Engineer: The target is a DUF1844 domain-containing protein from Actinomycetota. The site is mostly helical, with some loop residues, and the binder is an antibody Fv, numbered sequentially along each chain.

Target sequence: MSDESDDFSEPPTDDDFAELDRELQEARARVAEAPVETVITNHAVGLYELAAIHLSASPPDLEAAALAIDAFACLIEGLAGRLGEESSTLEAALANIRMAFVQVKQMTAGEAQAE

Starting design: VH: EVQLVQSGPELKKPGASVKVSCKASGYSIINYYINWVRQAPGQGLEWMGWIDAGTGETTYADDFKGRFVFSLDTSVSTAYLQISSLKAEDTAVYYCERRPFSSNWGQGTLVTVSS VL: DIQVTQSPSSLSASVGDRVTITCITSTDIGLQLNWYQQKPGKVPKLLISGAVILRPGVPSRFSGSGSGTDFTLTISSLQPEDVATYYCLQDYNDTSTFGQGTKVEIK

Predicted structure:
Amino acid sequence: MSDESDDFSEPPTDDDFAELDRELQEARARVAEAPVETVITNHAVGLYELAAIHLSASPPDLEAAALAIDAFACLIEGLAGRLGEESSTLEAALANIRMAFVQVKQMTAGEAQAE
Amino acid sequence: EVQLVQSGPELKKPGASVKVSCKASGYSIINYYINWVRQAPGQGLEWMGWIDAGTGETTYADDFKGRFVFSLDTSVSTAYLQISSLKAEDTAVYYCERRPFSSNWGQGTLVTVSS
Amino acid sequence: DIQVTQSPSSLSASVGDRVTITCITSTDIGLQLNWYQQKPGKVPKLLISGAVILRPGVPSRFSGSGSGTDFTLTISSLQPEDVATYYCLQDYNDTSTFGQGTKVEIK
């Protein structure tokens, strides 16, 4: 390894690569230790939160929100309760985000008419 | 499954400094930001500002510009709040919160400033 | 910064009562208002994001409504475990502001 790197845009050093490798190995270990159902539930919640972000945007992005909601629904419906106890919580969340979507769509349609 | 673990309570004299840590455990594929929130004894929540975990960009609420500094050490997935020139009115619990794709809170760090 | 006025500052109600808490912002923030619950001695918990979006695992008796400058958190049937202080948070653009909080107690 060389200390001849630029002052303007310093390339990664050997210490940087070693630290990145340690971080990656620690991340893999954390995922492997968690129950797979918990990891999948976390990803499902991520899709829910993605939909929420697009619904609450200024202005709301209904196309992006709809796609995120559909992905969330596909995951939950495709697993058909295989996430165990979390399944009922996620099914309720799907109903809630669909209701929120309709609510936001109505607000957006009302605003367009007023303007 | 994501936890934020904060450093322990601090007892300080006026004029001293303190550095509160907030370490994220678990993995994240997606960038996030850390809110810092203060709660004086018996009082409400005050938003202090945030730091972007990917870029290190910071934003401070008006009342927290000056003596309050947010920073990151990405090598250990840890955010820091440093408070300089401590005053008695800085006595509070300081929380970190991870956003936007989740809302995970640290357990809070009590900082007591007393003569 | 955007001003947030939360009301009431406290209320006392019976189990089963409908409870409403309001937040009014000094400027139009669209839907970018969140509701937090903090039970005594506990860390805050996000209940509702985007004014109307109930977080997974939050009981369906909680709901949010409003947009622009006027926002409401509703608890349709108050339960003993809902004793807490409730906060709204505007997070429009790059700054945020908490309301002063509403302490909810059971009669």

Analyst: Every structure and binding outcome here comes from computation rather than experiment.

Engineer: Does light-chain R55Y improve recognition of the target?

Analyst: Yes, predicted recognition improves, and the mutation carries forward. This CDR-L2 position trades a salt bridge with target E49 for packing against it. An aromatic ring may suit this spot better than a flexible, charged side chain.

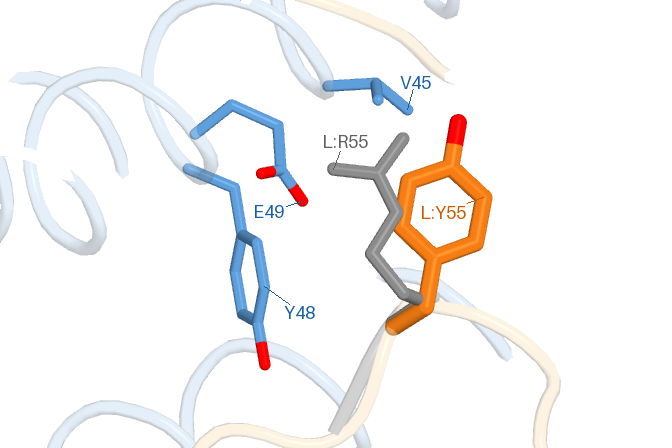
Light-chain R55Y near target V45, Y48 and E49, with the old side chain gray, the new one orange and target residues blue. These views use one predicted model apiece and draw its polar contacts as dashes; the text follows the consensus of the predictions, so the two can differ.

Engineer: Does light-chain L31N+V52S+P56F help or hurt?

Analyst: It hurts predicted binding badly. In CDR-L2, F56 reaches additional target residues, T89 and L90, but S52 lets go of target Q103. In CDR-L1, N31 loses leucine's packing against target S56 and V104. The pose shifts, and light-chain I53 loses target Y48 and I97. Lost nonpolar surface or the bulky ring could be responsible.

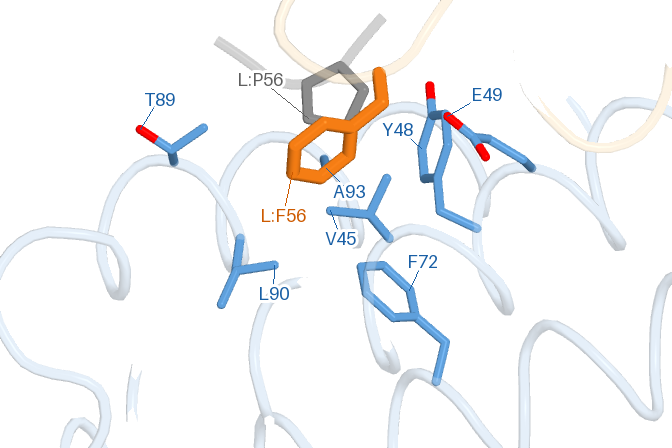
Light-chain P56F near target V45, Y48, T89, L90 and A93.

Engineer: If the best design so far acquires heavy-chain S102N + light-chain L54M, which way would binding move?

Analyst: Downward, the prediction says. In CDR-H3, N102 gains a backbone hydrogen bond to target E49, while light-chain M54 keeps the backbone bond to target Y48. Packing against target E49 passes from light-chain Y55 to heavy-chain F101, possibly a poor exchange.

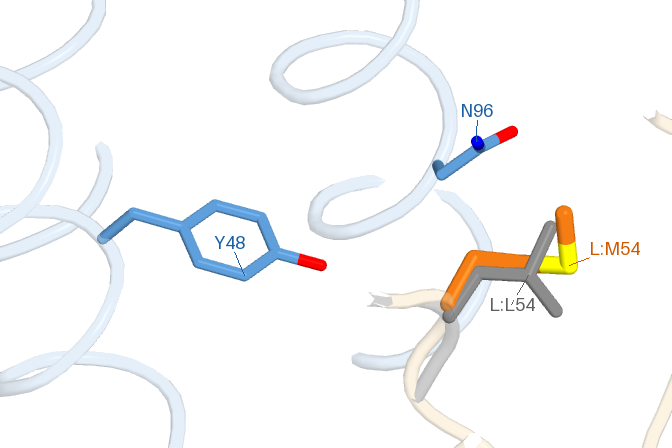
Light-chain L54M beside target Y48 and N96.

Engineer: What does heavy-chain P100L + light-chain I29L do to binding?

Analyst: It weakens predicted binding. The CDR-H3 proline rests against target I53, whereas leucine finds no stable contact. Light-chain position 29 only grazes target S58 either way, so the heavy-chain mutation seems the likelier cause.

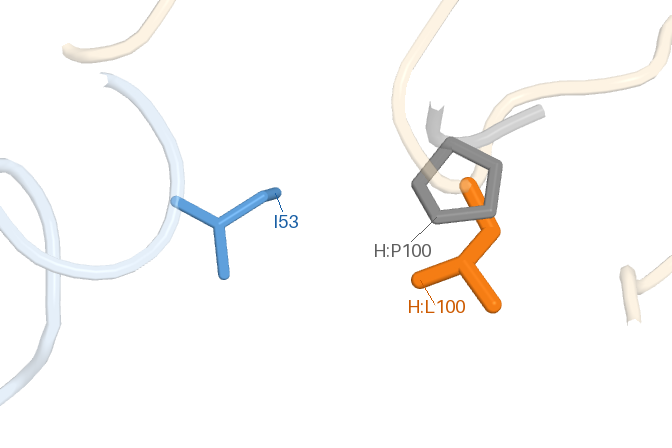
Heavy-chain P100L beside target I53.

Engineer: Does heavy-chain S102T improve recognition?

Analyst: No, predicted recognition worsens. Threonine hydrogen-bonds to target E49, which serine only brushes, and new packing appears elsewhere. But light-chain Y55 loses its packing against that glutamate, as with heavy-chain S102N, which may outweigh the gains.

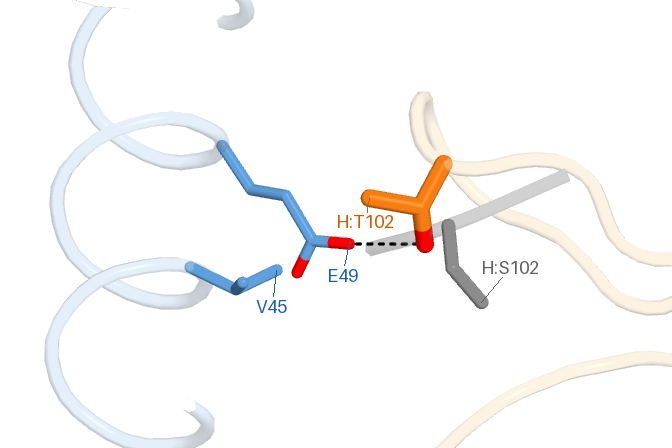
Heavy-chain S102T near target V45 and E49, with the old binder overlaid on the new pose.

Engineer: Does heavy-chain P100Y + light-chain S49M help or hurt?

Analyst: It helps in the prediction, and both mutations are kept. At light-chain framework position 49, methionine packs against target E49 and A52, which serine hardly reaches. Heavy-chain Y100 gives up proline's contact with target I53, while heavy-chain F101's backbone and light-chain Y55 gain hydrogen bonds to target E49. Methionine plausibly fills a gap, though neither mutation is tested alone.

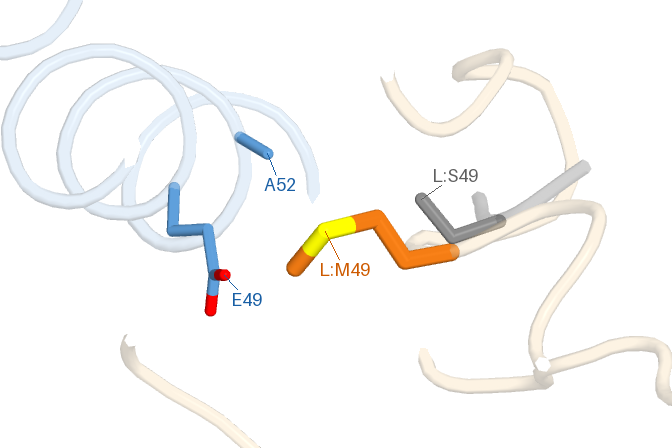
Light-chain S49M beside target E49 and A52.

Engineer: With heavy-chain F101L + light-chain M49S, which way would binding move?

Analyst: Downward is the expectation. Heavy-chain L101 keeps the ring's contacts and adds target L50, but light-chain S49 loses the packing against target E49 and A52. That fits a useful role for methionine, although losing the ring may also matter.

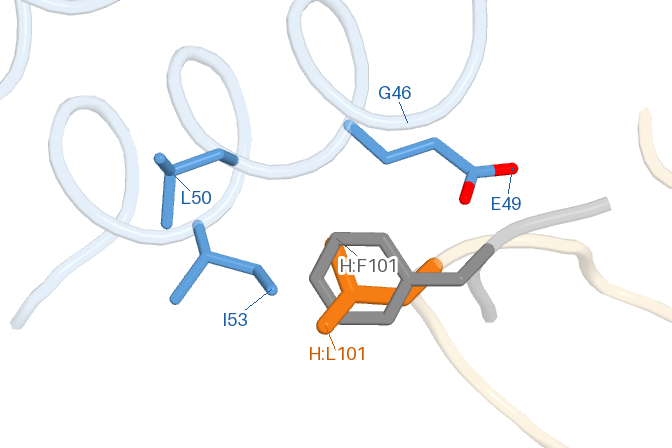
Heavy-chain F101L among target G46, E49, L50 and I53.

Engineer: What does light-chain I53E do to binding?

Analyst: It greatly weakens predicted binding. This CDR-L2 isoleucine sits in a hydrophobic patch formed by target Y48, A52, L55 and I97. Burying a charge there is probably costly, but the variant cannot be placed reliably, so its contacts are unknown.

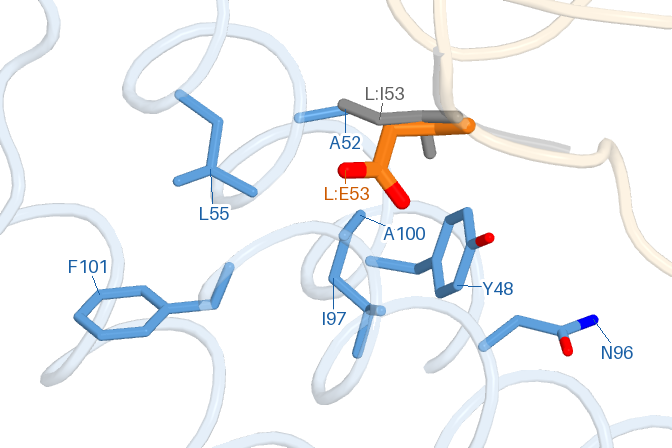
Light-chain I53E overlaid on the earlier design's pose, near target Y48, A52, L55 and I97.

Engineer: Does heavy-chain F101L + light-chain G30T+Y55E improve recognition?

Analyst: No, predicted recognition is far worse. Light-chain E55 puts a negative charge beside target E49, in place of tyrosine's packing and hydrogen bond. Repulsion is a plausible cause, since light-chain T30 gains packing against target S58 and heavy-chain L101 stays engaged, but the effects are not separated.

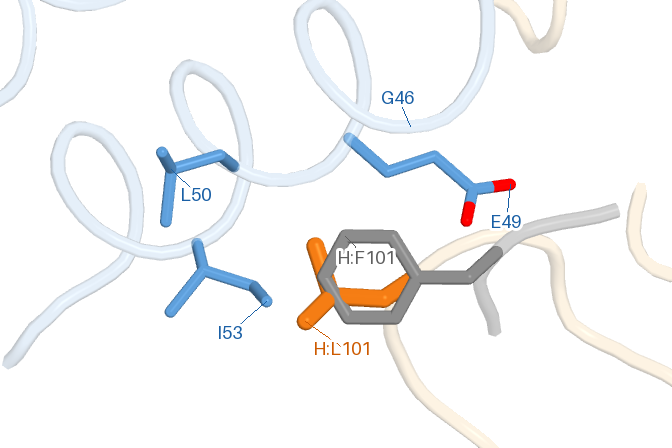
Heavy-chain F101L with target G46, E49, L50 and I53.

Engineer: Does heavy-chain F101P help or hurt?

Analyst: It hurts predicted binding severely. Packing against target G46, E49 and I53 disappears, along with the backbone hydrogen bond to that glutamate. Proline lacks both a projecting side chain and an amide hydrogen, which could explain both losses.

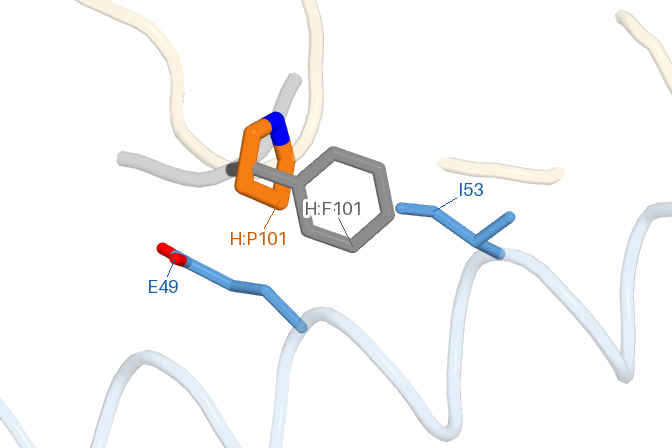
Heavy-chain F101P near target E49 and I53, with the old binder overlaid on the new pose.

Engineer: Suppose the best design so far acquires heavy-chain S102T + light-chain V52I+Y92H. Where would binding go?

Analyst: Upward, by prediction, and all three carry forward. Heavy-chain T102 trades a backbone bond to target E49 for packing against target N42 and V45. Light-chain I52 still meets target Q103, its neighbor I53 gains target A100, and H92 in CDR-L3 only skims target S58, as tyrosine does. The threonine that hurts on its own in the earlier design now sits differently and spares light-chain Y55's packing. Context may matter, or the other mutations may supply the gain.

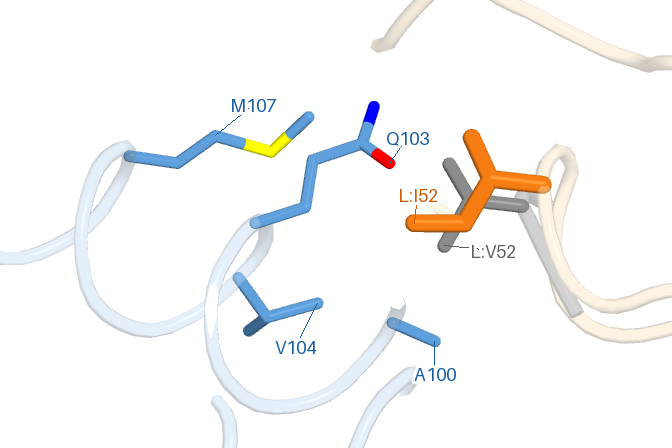
Light-chain V52I near target A100, Q103, V104 and M107.

Engineer: What does heavy-chain T102V + light-chain Q32W do?

Analyst: It weakens modelled binding. In CDR-L1, W32 keeps the hydrogen bond to target S56's backbone and adds packing there and at target A57, but light-chain L31 loses target M107. Heavy-chain V102 loses target V45 while gaining a backbone bond to target E49. Either loss could contribute.

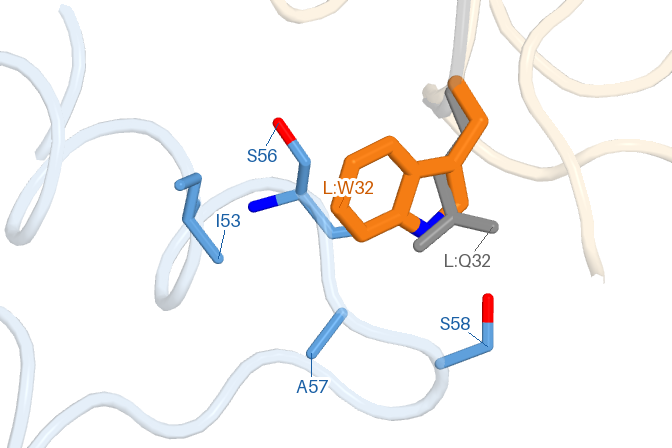
Light-chain Q32W near target I53, S56, A57 and S58.

Engineer: Does heavy-chain F101Y + light-chain L54F improve recognition?

Analyst: No, computed recognition worsens. Heavy-chain Y101 loses packing against target L50 and I53, while light-chain F54 keeps its backbone bond and adds target N96. The hydroxyl may fit poorly on that nonpolar surface, though it is not tested alone.

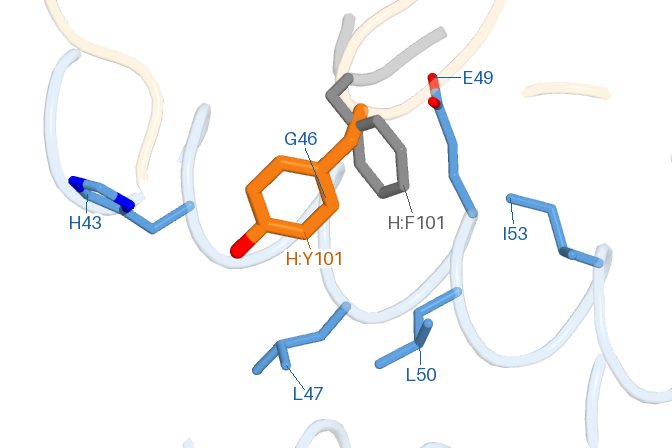
Heavy-chain F101Y near target G46, E49, L50 and I53.

Engineer: Does heavy-chain G26L + light-chain L31I help or hurt?

Analyst: Neither, in the prediction, so they are not kept. Position 26 in CDR-H1 has no stable target contact either way. Light-chain I31 keeps target S56 but loses target V104 and M107, perhaps offset by light-chain Q32's new packing against that serine.

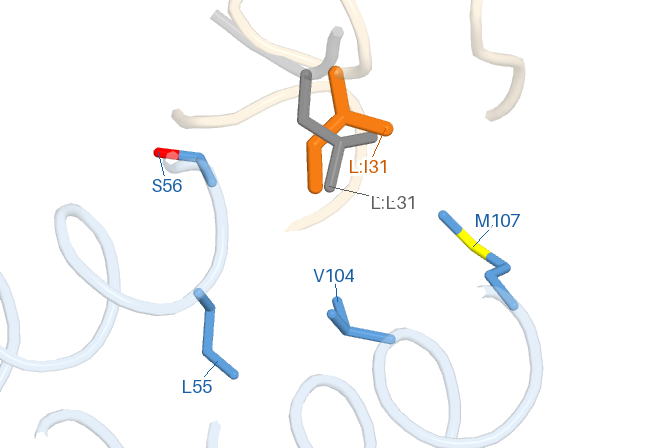
Light-chain L31I near target L55, S56, V104 and M107.

Engineer: With heavy-chain T55I+T102R + light-chain I53A, which way would binding move?

Analyst: Probably nowhere; it is predicted to stay flat, and the best design so far stands. Light-chain A53 gives up most contact with the hydrophobic patch. Heavy-chain R102 keeps target V45 and hydrogen-bonds to target N42 and, through the backbone, E49, which may compensate. Position 55 in CDR-H2 stays off the interface.

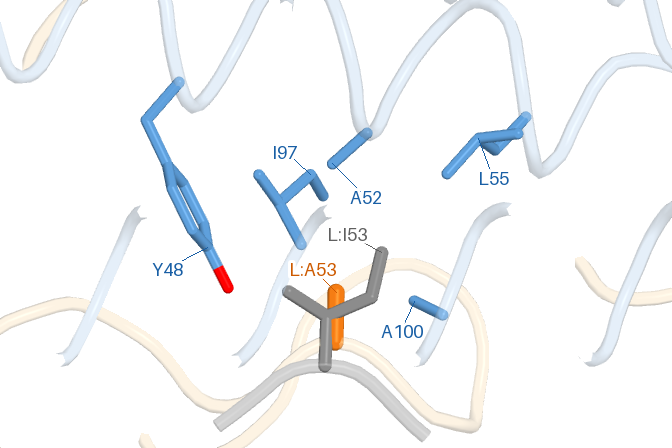
Light-chain I53A among target Y48, A52, L55, I97 and A100.

Engineer: What does heavy-chain Y27L+S103R + light-chain L54N do to binding?

Analyst: Nothing notable; predicted binding holds steady, and none is kept. Before and after, heavy-chain position 27 lacks stable contact, heavy-chain position 103 only brushes target E49, and light-chain position 54 bonds to target Y48 through the backbone. Light-chain M49 gains target Y48, while heavy-chain F101 loses target L50 and I53. The contacts don't settle why that loss is tolerated here.

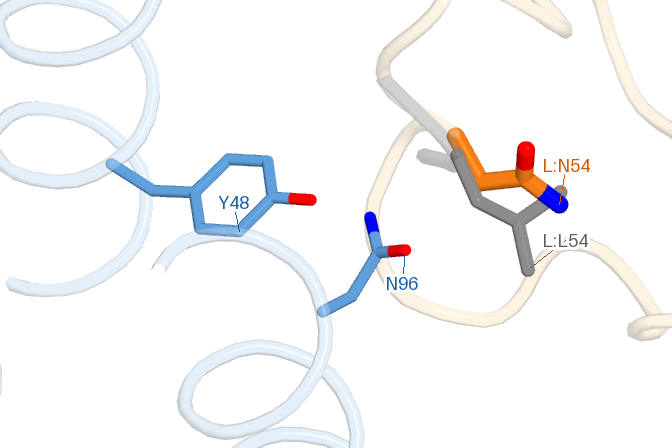
Light-chain L54N beside target Y48 and N96.

Engineer: Which design is best overall?

Analyst: The one with heavy-chain P100Y+S102T and light-chain S49M+V52I+R55Y+Y92H. It is predicted to bind far better than the start, with a confidently modelled interface.

Final design: VH: EVQLVQSGPELKKPGASVKVSCKASGYSIINYYINWVRQAPGQGLEWMGWIDAGTGETTYADDFKGRFVFSLDTSVSTAYLQISSLKAEDTAVYYCERRYFTSNWGQGTLVTVSS VL: DIQVTQSPSSLSASVGDRVTITCITSTDIGLQLNWYQQKPGKVPKLLIMGAIILYPGVPSRFSGSGSGTDFTLTISSLQPEDVATYYCLQDHNDTSTFGQGTKVEIK

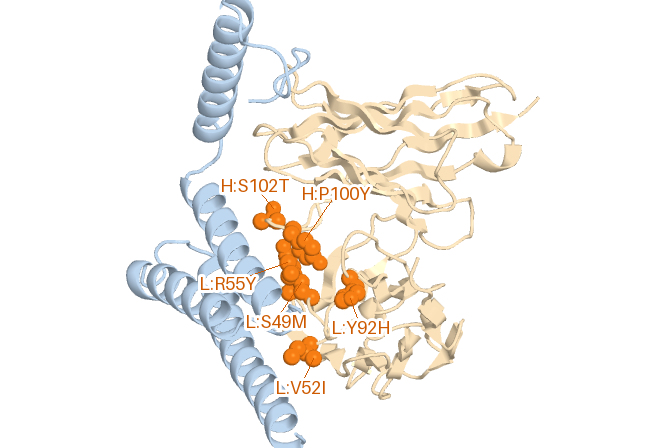
The final complex, target pale blue and binder pale orange, with side chains that differ from the start as orange spheres.

Engineer: What does this target want from a binder?

Analyst: The predictions favor surrounding target E49 with uncharged packing and hydrogen bonds, from light-chain M49 and Y55 and the backbone of heavy-chain F101. In CDR-H3 they favor phenylalanine at 101 against target G46, L50 and I53. Its neighbors, both gained only in combinations, are Y100, which ends up against target I53, and T102, against target N42 and V45.

They also favor nonpolar light-chain side chains: I53 in the patch around target Y48 and A52, with L31, I52 and P56 alongside. Light-chain Q32 bonds to target S56's backbone, and light-chain position 54 keeps its backbone bond to target Y48 with every side chain tried.

They argue against glutamate at light-chain 53 and probably 55, against proline at heavy-chain 101, and against new contacts that cost light-chain Y55 its packing against target E49.